# Design review: a minibinder against a DUF2383 protein

The target was a DUF2383 domain-containing protein from Xanthomonadaceae, and the sequence used may cover just one domain of it.

Target sequence: MTDTSSNLTDLIEISEDGYAFYEEAAQKVKDKKLSALFARMAKVKSELAQELSGEVKAPAGRRKPAKKGESSLGDLARAYAGLRKQEPGSERFVRMAEVEGQLQTTFQKVVLDRDHSFVVRVLAKQYVSKAEVLNKELRAANRGA

The starting design was a helical minibinder of 93 residues: GVREALRRGASPEEVAGLFRRMKRRYARDPEKFIDRAFEDVIANVPPGLTTAEIIAGHREFFKFAVRYVRGEISDREAARRAMRLLRRLRASQ

This is the structural model for those sequences.
């Protein structure tokens, strides 16, 4: 198995992208239950970005970030950008669930990547746990339970 | 290694020897030694610690582990402190 996880800077950036998307989505949706769900998703991503940012080493930056367009995180960043332009509706919901599932998988790889510091891997594990719950709620909201 | 020795209740002297070998293995990357050693300690705590508790434990471990890799405390003292931390984390359950 040769799978490698994304670098810390890219993980912070994608968390910020998700935060920006859900923060806006929470303000625009009229359904109060959906607004609350999107606000919780935004909060989780904002906290993750903040916590991961605390793990950035000195600005001497000895490691170069992966090229954004060549990693799965570049695809996810473009997906969030696309979602912000898309009209609300069931198709957008399906796409949101797909993006969140892919992001959850990304952070699951971080949990297993021993090249990340212990604290980064613990924060990733915490996010995966929260994402499992929230992503299930997102999928249920789309189906109209 | 250290994880297994701690699980079976090895003496501080045995754990000290394992820390010495592990420190040598990671001599060029002391932070990796510290993370790996703490992982072996935390693996011996039953599930239930919160993320905040795990990170706080790592911070406590890091403080003496830095002194250990700098040669400021002995292998045995590092082992004793790691084993005491393990006992404390177990008790907080």
């Amino acid at each position: 198995m040769t799978d490698t996880s994304s670098n810390l800077t890219d993980l912070i950036e994608i968390s910020e992208d998700g935060y920006a998307f859900y923060e806006e989505a929470a303000q625009k949706v009229k359904d109060k239950k959906l607004s609350a769900l999107f606000a919780r998703m935004a909060k989780v991503k904002s906290e993750l970005a903040q916590e991961l940012s605390g793990e950035v080493k000195a600005p001497a930056g000895r490691r170069k970030p992966a090229k954004k367009g060549e990693s799965s995180l570049g695809d996810l960043a473009r997906a969030y950008a696309g979602l912000r332009k898309q009209e609300p509706g069931s198709e957008r919901f399906v796409r949101m669930a797909e993006v969140e599932g892919q992001l959850q998988t990304t952070f699951q790889k971080v949990v297993l990547d021993r090249d990340h510091s212990f604290v980064v891997r613990v924060l990733a594990k915490q996010y995966v746990s929260k994402a499992e719950v929230l992503n299930k709620e997102l999928r249920a909201a789309n189906r109209g339970a | 290694g250290v994880r297994e020795a701690l699980r079976r209740g090895a003496s501080p002297e045995e754990v000290a020897g394992l820390f010495r070998r592990m420190k040598r293995r990671y001599a060029r990357d002391p932070e990796k030694f510290i993370d790996r050693a703490f992982e072996d300690v935390i693996a011996n705590v039953p599930p239930g610690l919160t993320t905040a508790e795990i990170i706080a434990g790592h911070r406590e471990f890091f403080k003496f582990a830095v002194r250990y890799v700098r040669g400021e405390i002995s292998d045995r003292e590092a082992a004793r402190r790691a084993m005491r931390l393990l006992r404390r984390l177990r008790a907080s359950q």

The target's site ran from a loop carrying R114, D115 and S117 into a helix presenting F118, V119, R121, V122, L123 and Q126. A separate stretch around its E55 and K57 lay at the edge. The binder faced this surface with its third and fourth helices.

Every structure and outcome here came from prediction, and no binding was measured. Each mutant was built from and compared with the reference, meaning the best design up to that point. All mutations were in the binder.

## The helical face around F118 and V122

The first mutant carried T51→H in the fourth helix, where threonine had packed against the target's V122 and Q126 and hydrogen-bonded to Q126. It underperformed the starting design in silico. Histidine kept the packing but not the hydrogen bond, and the salt bridge from binder E31 to target K57 also disappeared. The ring may have been too bulky for this spot.

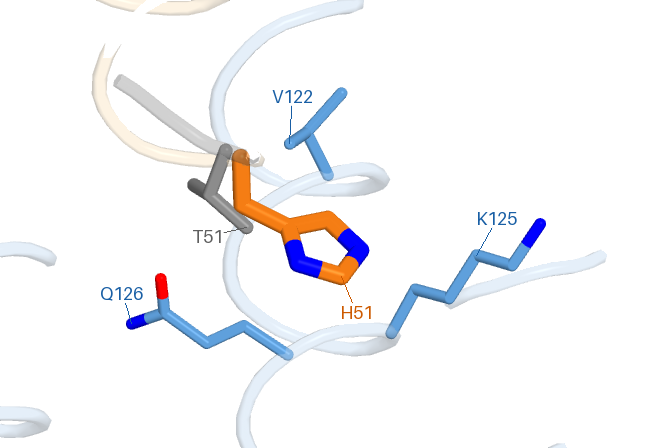
T51→H beside target V122, K125 and Q126, with the old side chain gray, the new one orange and the target's residues blue. These views use one predicted model apiece and draw its polar contacts as dashes; some don't hold up in repeat predictions, and the text doesn't count them.

R36→H, F38→G, E39→D and I42→V came together in the third helix. R36 had rested on target R114, F38 and E39 had packed on F118, and E39 had formed salt bridges with R114 and R121. I42 had no steady contact. The mutant underperformed badly in silico, with no reliable placement on the target. Removing a ring and shortening the acid probably weakened both hydrophobic and charge complementarity, though no single mutation could be blamed.

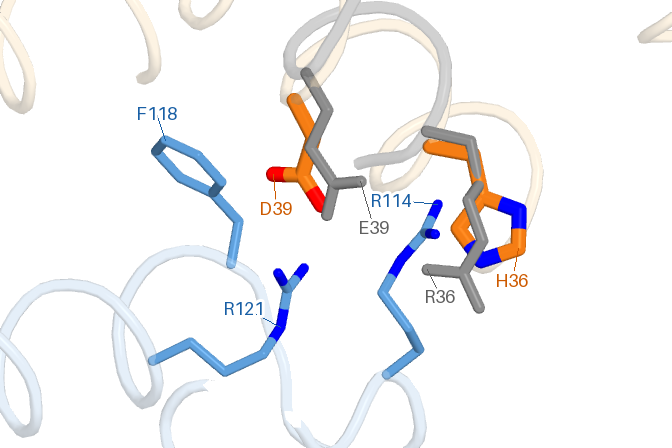
E39→D and R36→H near target R114, F118 and R121, with the mutant laid onto the reference pose.

F38→L changed only the binder phenylalanine that lay against target F118. In silico, this mutant fell far below the reference, and its position on the target became uncertain. Leucine is hydrophobic too, so the result suggested that the size or flat face of the aromatic ring mattered.

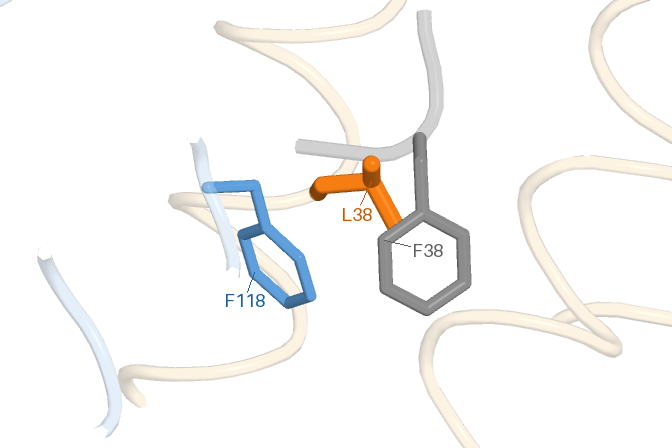
F38→L next to target F118.

The next mutant combined R36→Q and E39→Q, both facing the target's R114 and R121, with T51→V at the contact with V122 and Q126. It underperformed by a wide margin in silico and yielded no trustworthy complex. Glutamine has about the reach of glutamate but cannot form salt bridges, which made position 39 a plausible cause, although the mutations were not separated.

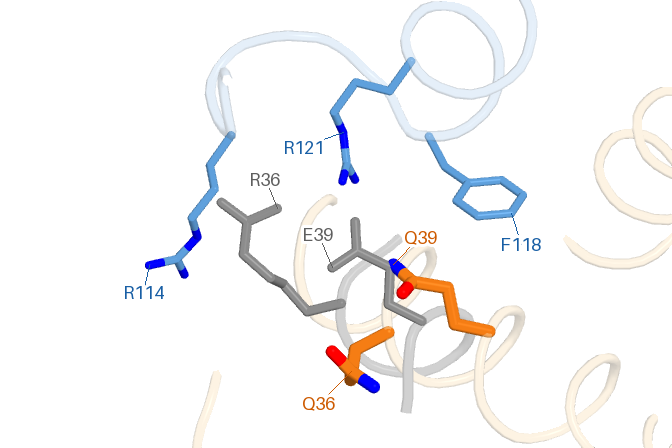
E39→Q and R36→Q near target R114, F118 and R121.

E31→Q, D35→T, F38→T and I54→L followed. E31 had paired with target K57, and D35 had hydrogen-bonded to the backbone of F118. D35, F38 and I54 had all packed on F118, with I54 also reaching V122. The result was severe underperformance in silico, without a dependable pose. Much of the surface around F118 had changed at once, including the ring that had already proved sensitive.

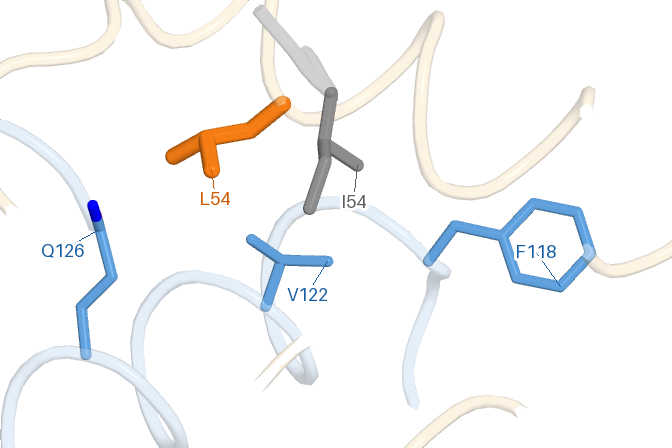
I54→L beside target F118, V122 and Q126.

## The rim and the arginine patch

I42→M in the third helix was combined with F62→R and R67→A in the fourth. None of the original residues had touched the target consistently. This mutant outperformed the starting design in silico and became the reference, carrying all three mutations forward. The new side chains made no steady contacts either, so the interface did not explain the gain.

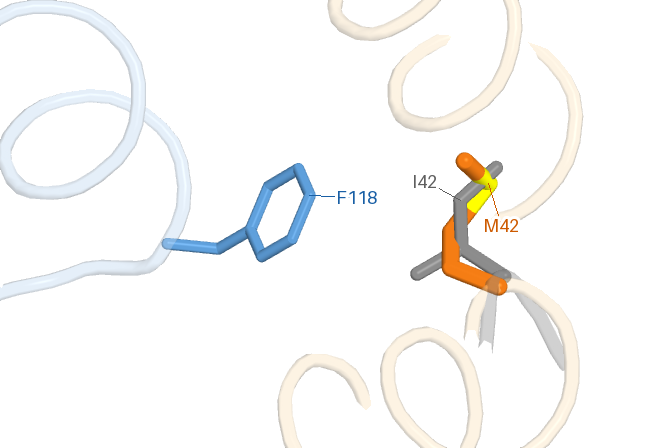
I42→M near target F118.

E39→R reversed the charge of the residue that had bridged to target R114 and R121 and packed on F118. It underperformed heavily in silico. In a shifted pose, the arginine still touched F118 and found a hydrogen bond to the backbone of target H116, but it sat close to the positive R121. Binder M42 and R62 reached target F118 and K57, respectively, while binder R36 left R114. Trading attraction for repulsion probably outweighed the new contacts.

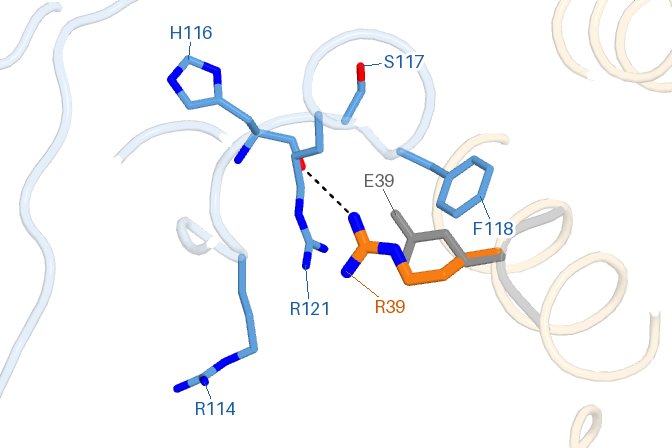
E39→R among target R114, H116, S117, F118 and R121, with the old binder laid onto the new pose.

Another mutant joined K32→R, D35→G, E39→I and I54→N. K32 had only grazed target D115, whereas D35 had held the F118 backbone, E39 the arginines, and I54 the side chains of F118 and V122. Underperformance in silico was large, and no convincing binding mode emerged. The set removed acids from a positive region and put a polar group into a hydrophobic contact, either of which could have hurt.

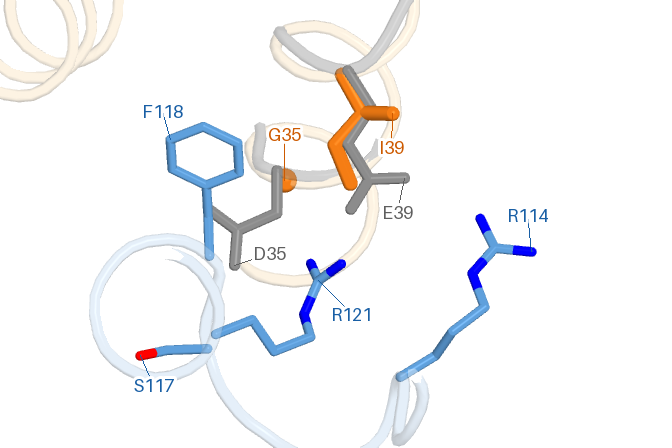
E39→I and D35→G near target R114, S117, F118 and R121, with the mutant laid onto the reference pose.

## The Q126 end and its neighbors

T51→V was now tried alone, replacing the threonine that had packed on target V122 and Q126 and hydrogen-bonded to the latter. It outperformed the reference in silico and was carried forward. Valine kept the packing without the hydrogen bond, and the pose shifted. Binder M42 settled on target F118 and binder D35 on S117, while D35 and I54 stopped packing on F118 and I55 loosened from V119. Valine has nearly the shape of threonine with a methyl in place of the hydroxyl, so a compact nonpolar group seemed to suit V122. Its earlier appearance in a poor combination had concealed this benefit.

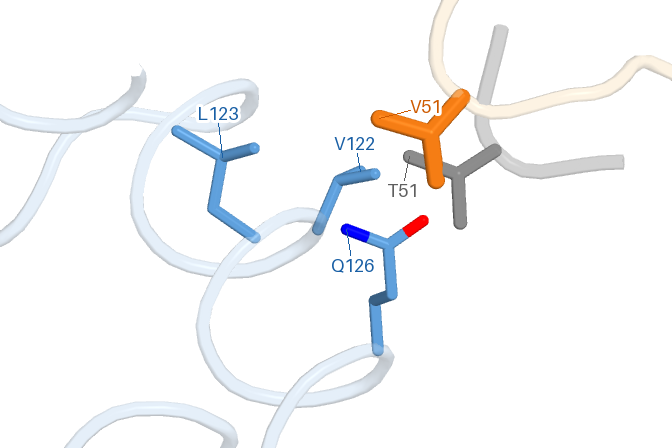
T51→V beside target V122, L123 and Q126.

E31→D, R36→L, E39→D and I55→V each shortened a side chain. E31 had packed on target K57, R36 had hydrogen-bonded to the R114 backbone, and E39 had paired with R114 and R121. I55 had just brushed V119 and L123. The mutant greatly underperformed in silico and could not be docked with confidence. Aspartate preserved the charge at 39 but may have lacked the reach, though the accompanying changes left that unproven.

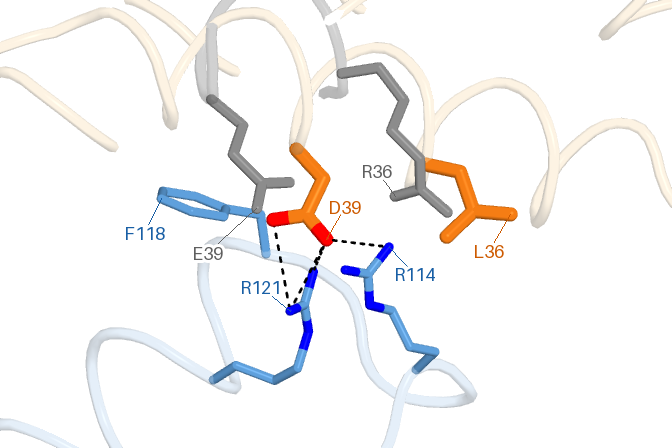
E39→D and R36→L near target R114, F118 and R121.

R36→E, F38→W, V51→S and R62→Q altered residues that had touched target R114, F118, the V122 and Q126 pair, and K57, respectively. In silico, this combination also underperformed sharply. E36 formed a salt bridge with R114, W38 packed on F118, and S51 hydrogen-bonded to Q126 but lost the packing there. Q62 made no steady contact. The pose moved, and binder E39 lost R114 while D35 lost S117 and the F118 backbone. Individually reasonable contacts had apparently come at the expense of established ones.

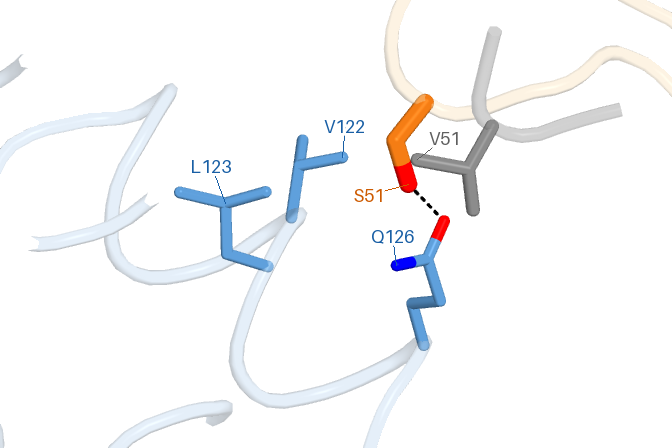
V51→S beside target V122, L123 and Q126.

V51→L added a carbon to the valine that had rested on target V122 and Q126. The mutant landed far behind the reference in silico. Leucine kept Q126 but packed on L123 instead of V122. Together with the histidine result, this suggested a space suited to a small, beta-branched residue, where greater hydrophobicity could not compensate for the wrong shape.

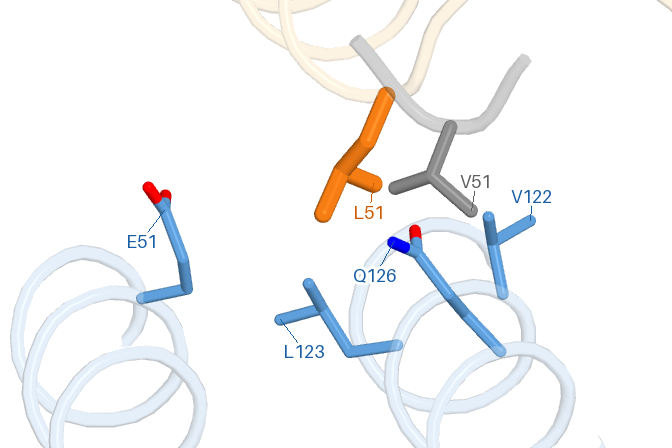
Binder V51→L among the target's E51, V122, L123 and Q126.

## The start of the F118 helix

D35→S replaced the aspartate that had packed on target S117 and hydrogen-bonded to the F118 backbone. It underperformed in silico. Serine kept those interactions, and binder K32 gained a salt bridge with target D115, so the contacts alone did not account for the decline. The negative charge may have mattered, since the start of a helix exposes backbone NH groups that favor a carboxylate, and the target's arginines were nearby.

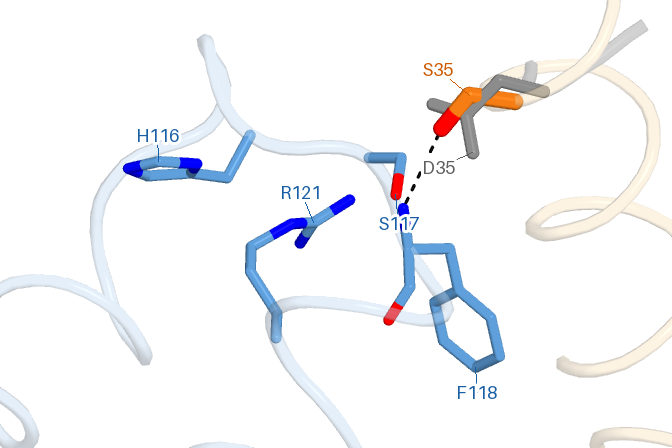
D35→S near target H116, S117, F118 and R121.

D35→K placed a long, positive side chain at the same contact with target S117 and F118. This time the underperformance in silico was drastic, and the prediction settled on no credible pose. Lysine's side chain cannot accept a backbone hydrogen bond and would probably be repelled by the arginines. The order of aspartate, then serine, then lysine fitted a preference for a short, negative acceptor.

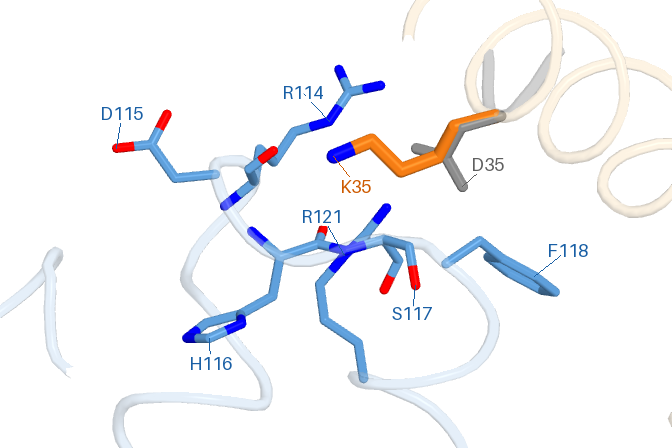
D35→K near target R114 through F118 and R121, with the mutant laid onto the reference pose.

## The K57 edge and the flanking helices

E4→R, E14→T and A37→S, at positions without steady target contacts, accompanied H58→E, where histidine had packed on target V119. The mutant outperformed the reference in silico and replaced it, with all four mutations retained. E58 kept the V119 contact and formed a salt bridge with target K57, despite lying near target E55. Binder R59 gained a salt bridge with E55 and a hydrogen bond to the target's G54 backbone, though it also approached K57. This complementary pairing of charges was the likeliest explanation, but H58→E was never tested alone.

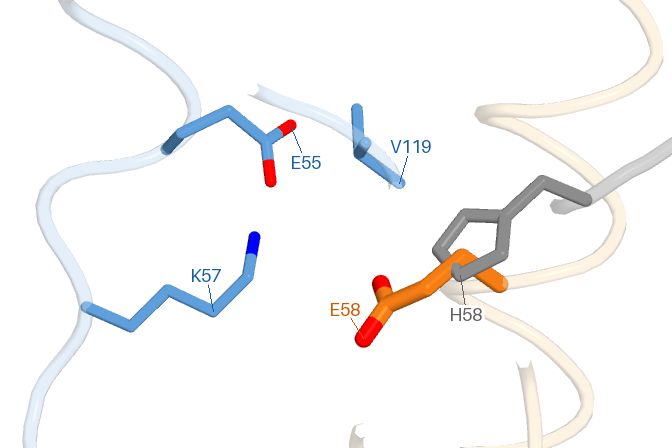
H58→E beside target E55, K57 and V119.

I34→T, E39→M and V51→E changed a glancing contact with target A60, the salt bridges to R114 and R121, and the packing on V122 and Q126. In silico, the mutant underperformed markedly, leaving no well-defined complex. Methionine could not pair with the arginines, and glutamate brought length and charge to a position that had favored valine. Either might have been enough.

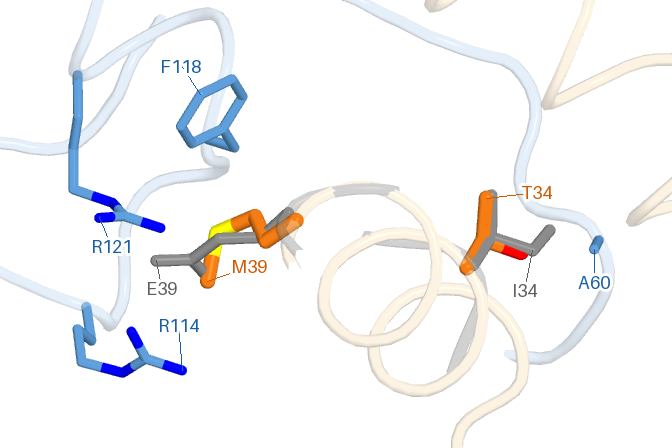
E39→M and I34→T near target A60, R114, F118 and R121, with the mutant laid onto the reference pose.

K23→A, I55→L, E58→Y and R62→Q were made together. K23 had no steady contact, I55 and E58 had packed on target V119, E58 had paired with K57, and R62 had leaned on K57. This mutant underperformed the reference in silico. The pose shifted, with L55 packing on target V119 and V122, Y58 on F118 and V119, and binder E31 pairing with K57. However, the E58 salt bridge and the contact at 62 were gone, as were binder R59's bond to G54, D35's packing on S117 and M42's on F118. The added hydrophobic packing seemingly did not repay those losses.

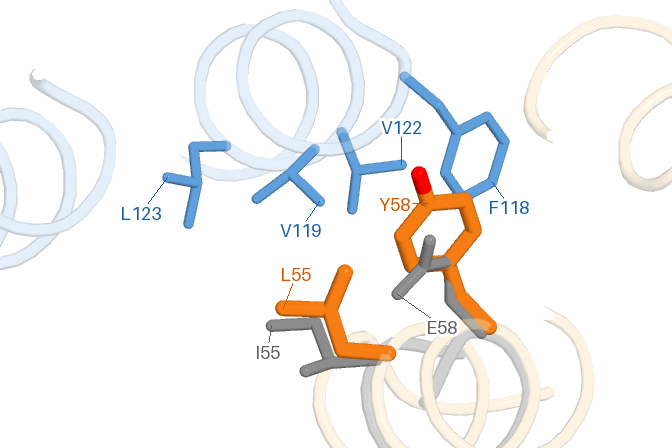
E58→Y and I55→L near target F118, V119, V122 and L123, with the old binder laid onto the new pose.

## What the target wanted from a binder

The best design carried E4→R, E14→T, A37→S, I42→M, T51→V, H58→E, F62→R and R67→A. It far outperformed the starting design in silico, and its interface was predicted with confidence.

Final sequence: GVRRALRRGASPETVAGLFRRMKRRYARDPEKFIDRSFEDVMANVPPGLTVAEIIAGEREFRKFAVAYVRGEISDREAARRAMRLLRRLRASQ

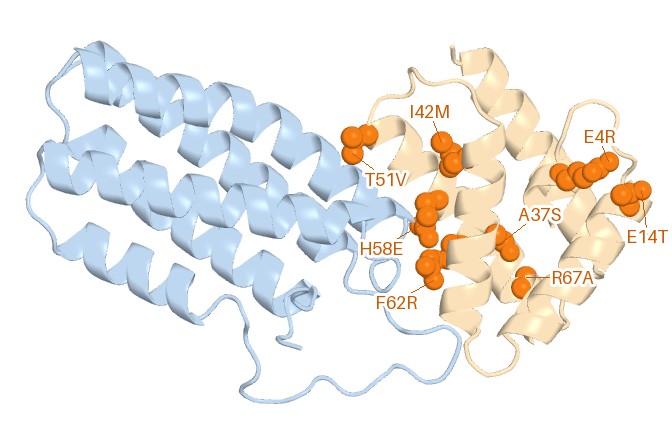
The whole final complex, with the target pale blue, the binder pale orange and the side chains that differ from the start as orange spheres.

The predictions favored an interface centered on target F118, with an aromatic ring at binder position 38 and M42 alongside. Next to it they favored two acids: a short one at 35 for the F118 backbone and glutamate at 39 for R114 and R121. Every mutant that changed 35, 38 or 39 underperformed, including single mutations at each. At 51, the preference was for compact, nonpolar valine against target V122 and Q126.

Support for the periphery was less direct. In the final model, binder I55 and E58 covered target V119, E58 and R59 paired with target K57 and E55, and R62 rested on K57. Binder R36 held the R114 backbone, while P30 and E31 lay against the target's P59 to G61 loop.

The predictions argued against positive charge at 35 or 39, leucine in place of the ring at 38, and larger residues at 51. They also discouraged adding new contacts at the cost of those around F118 and the arginines.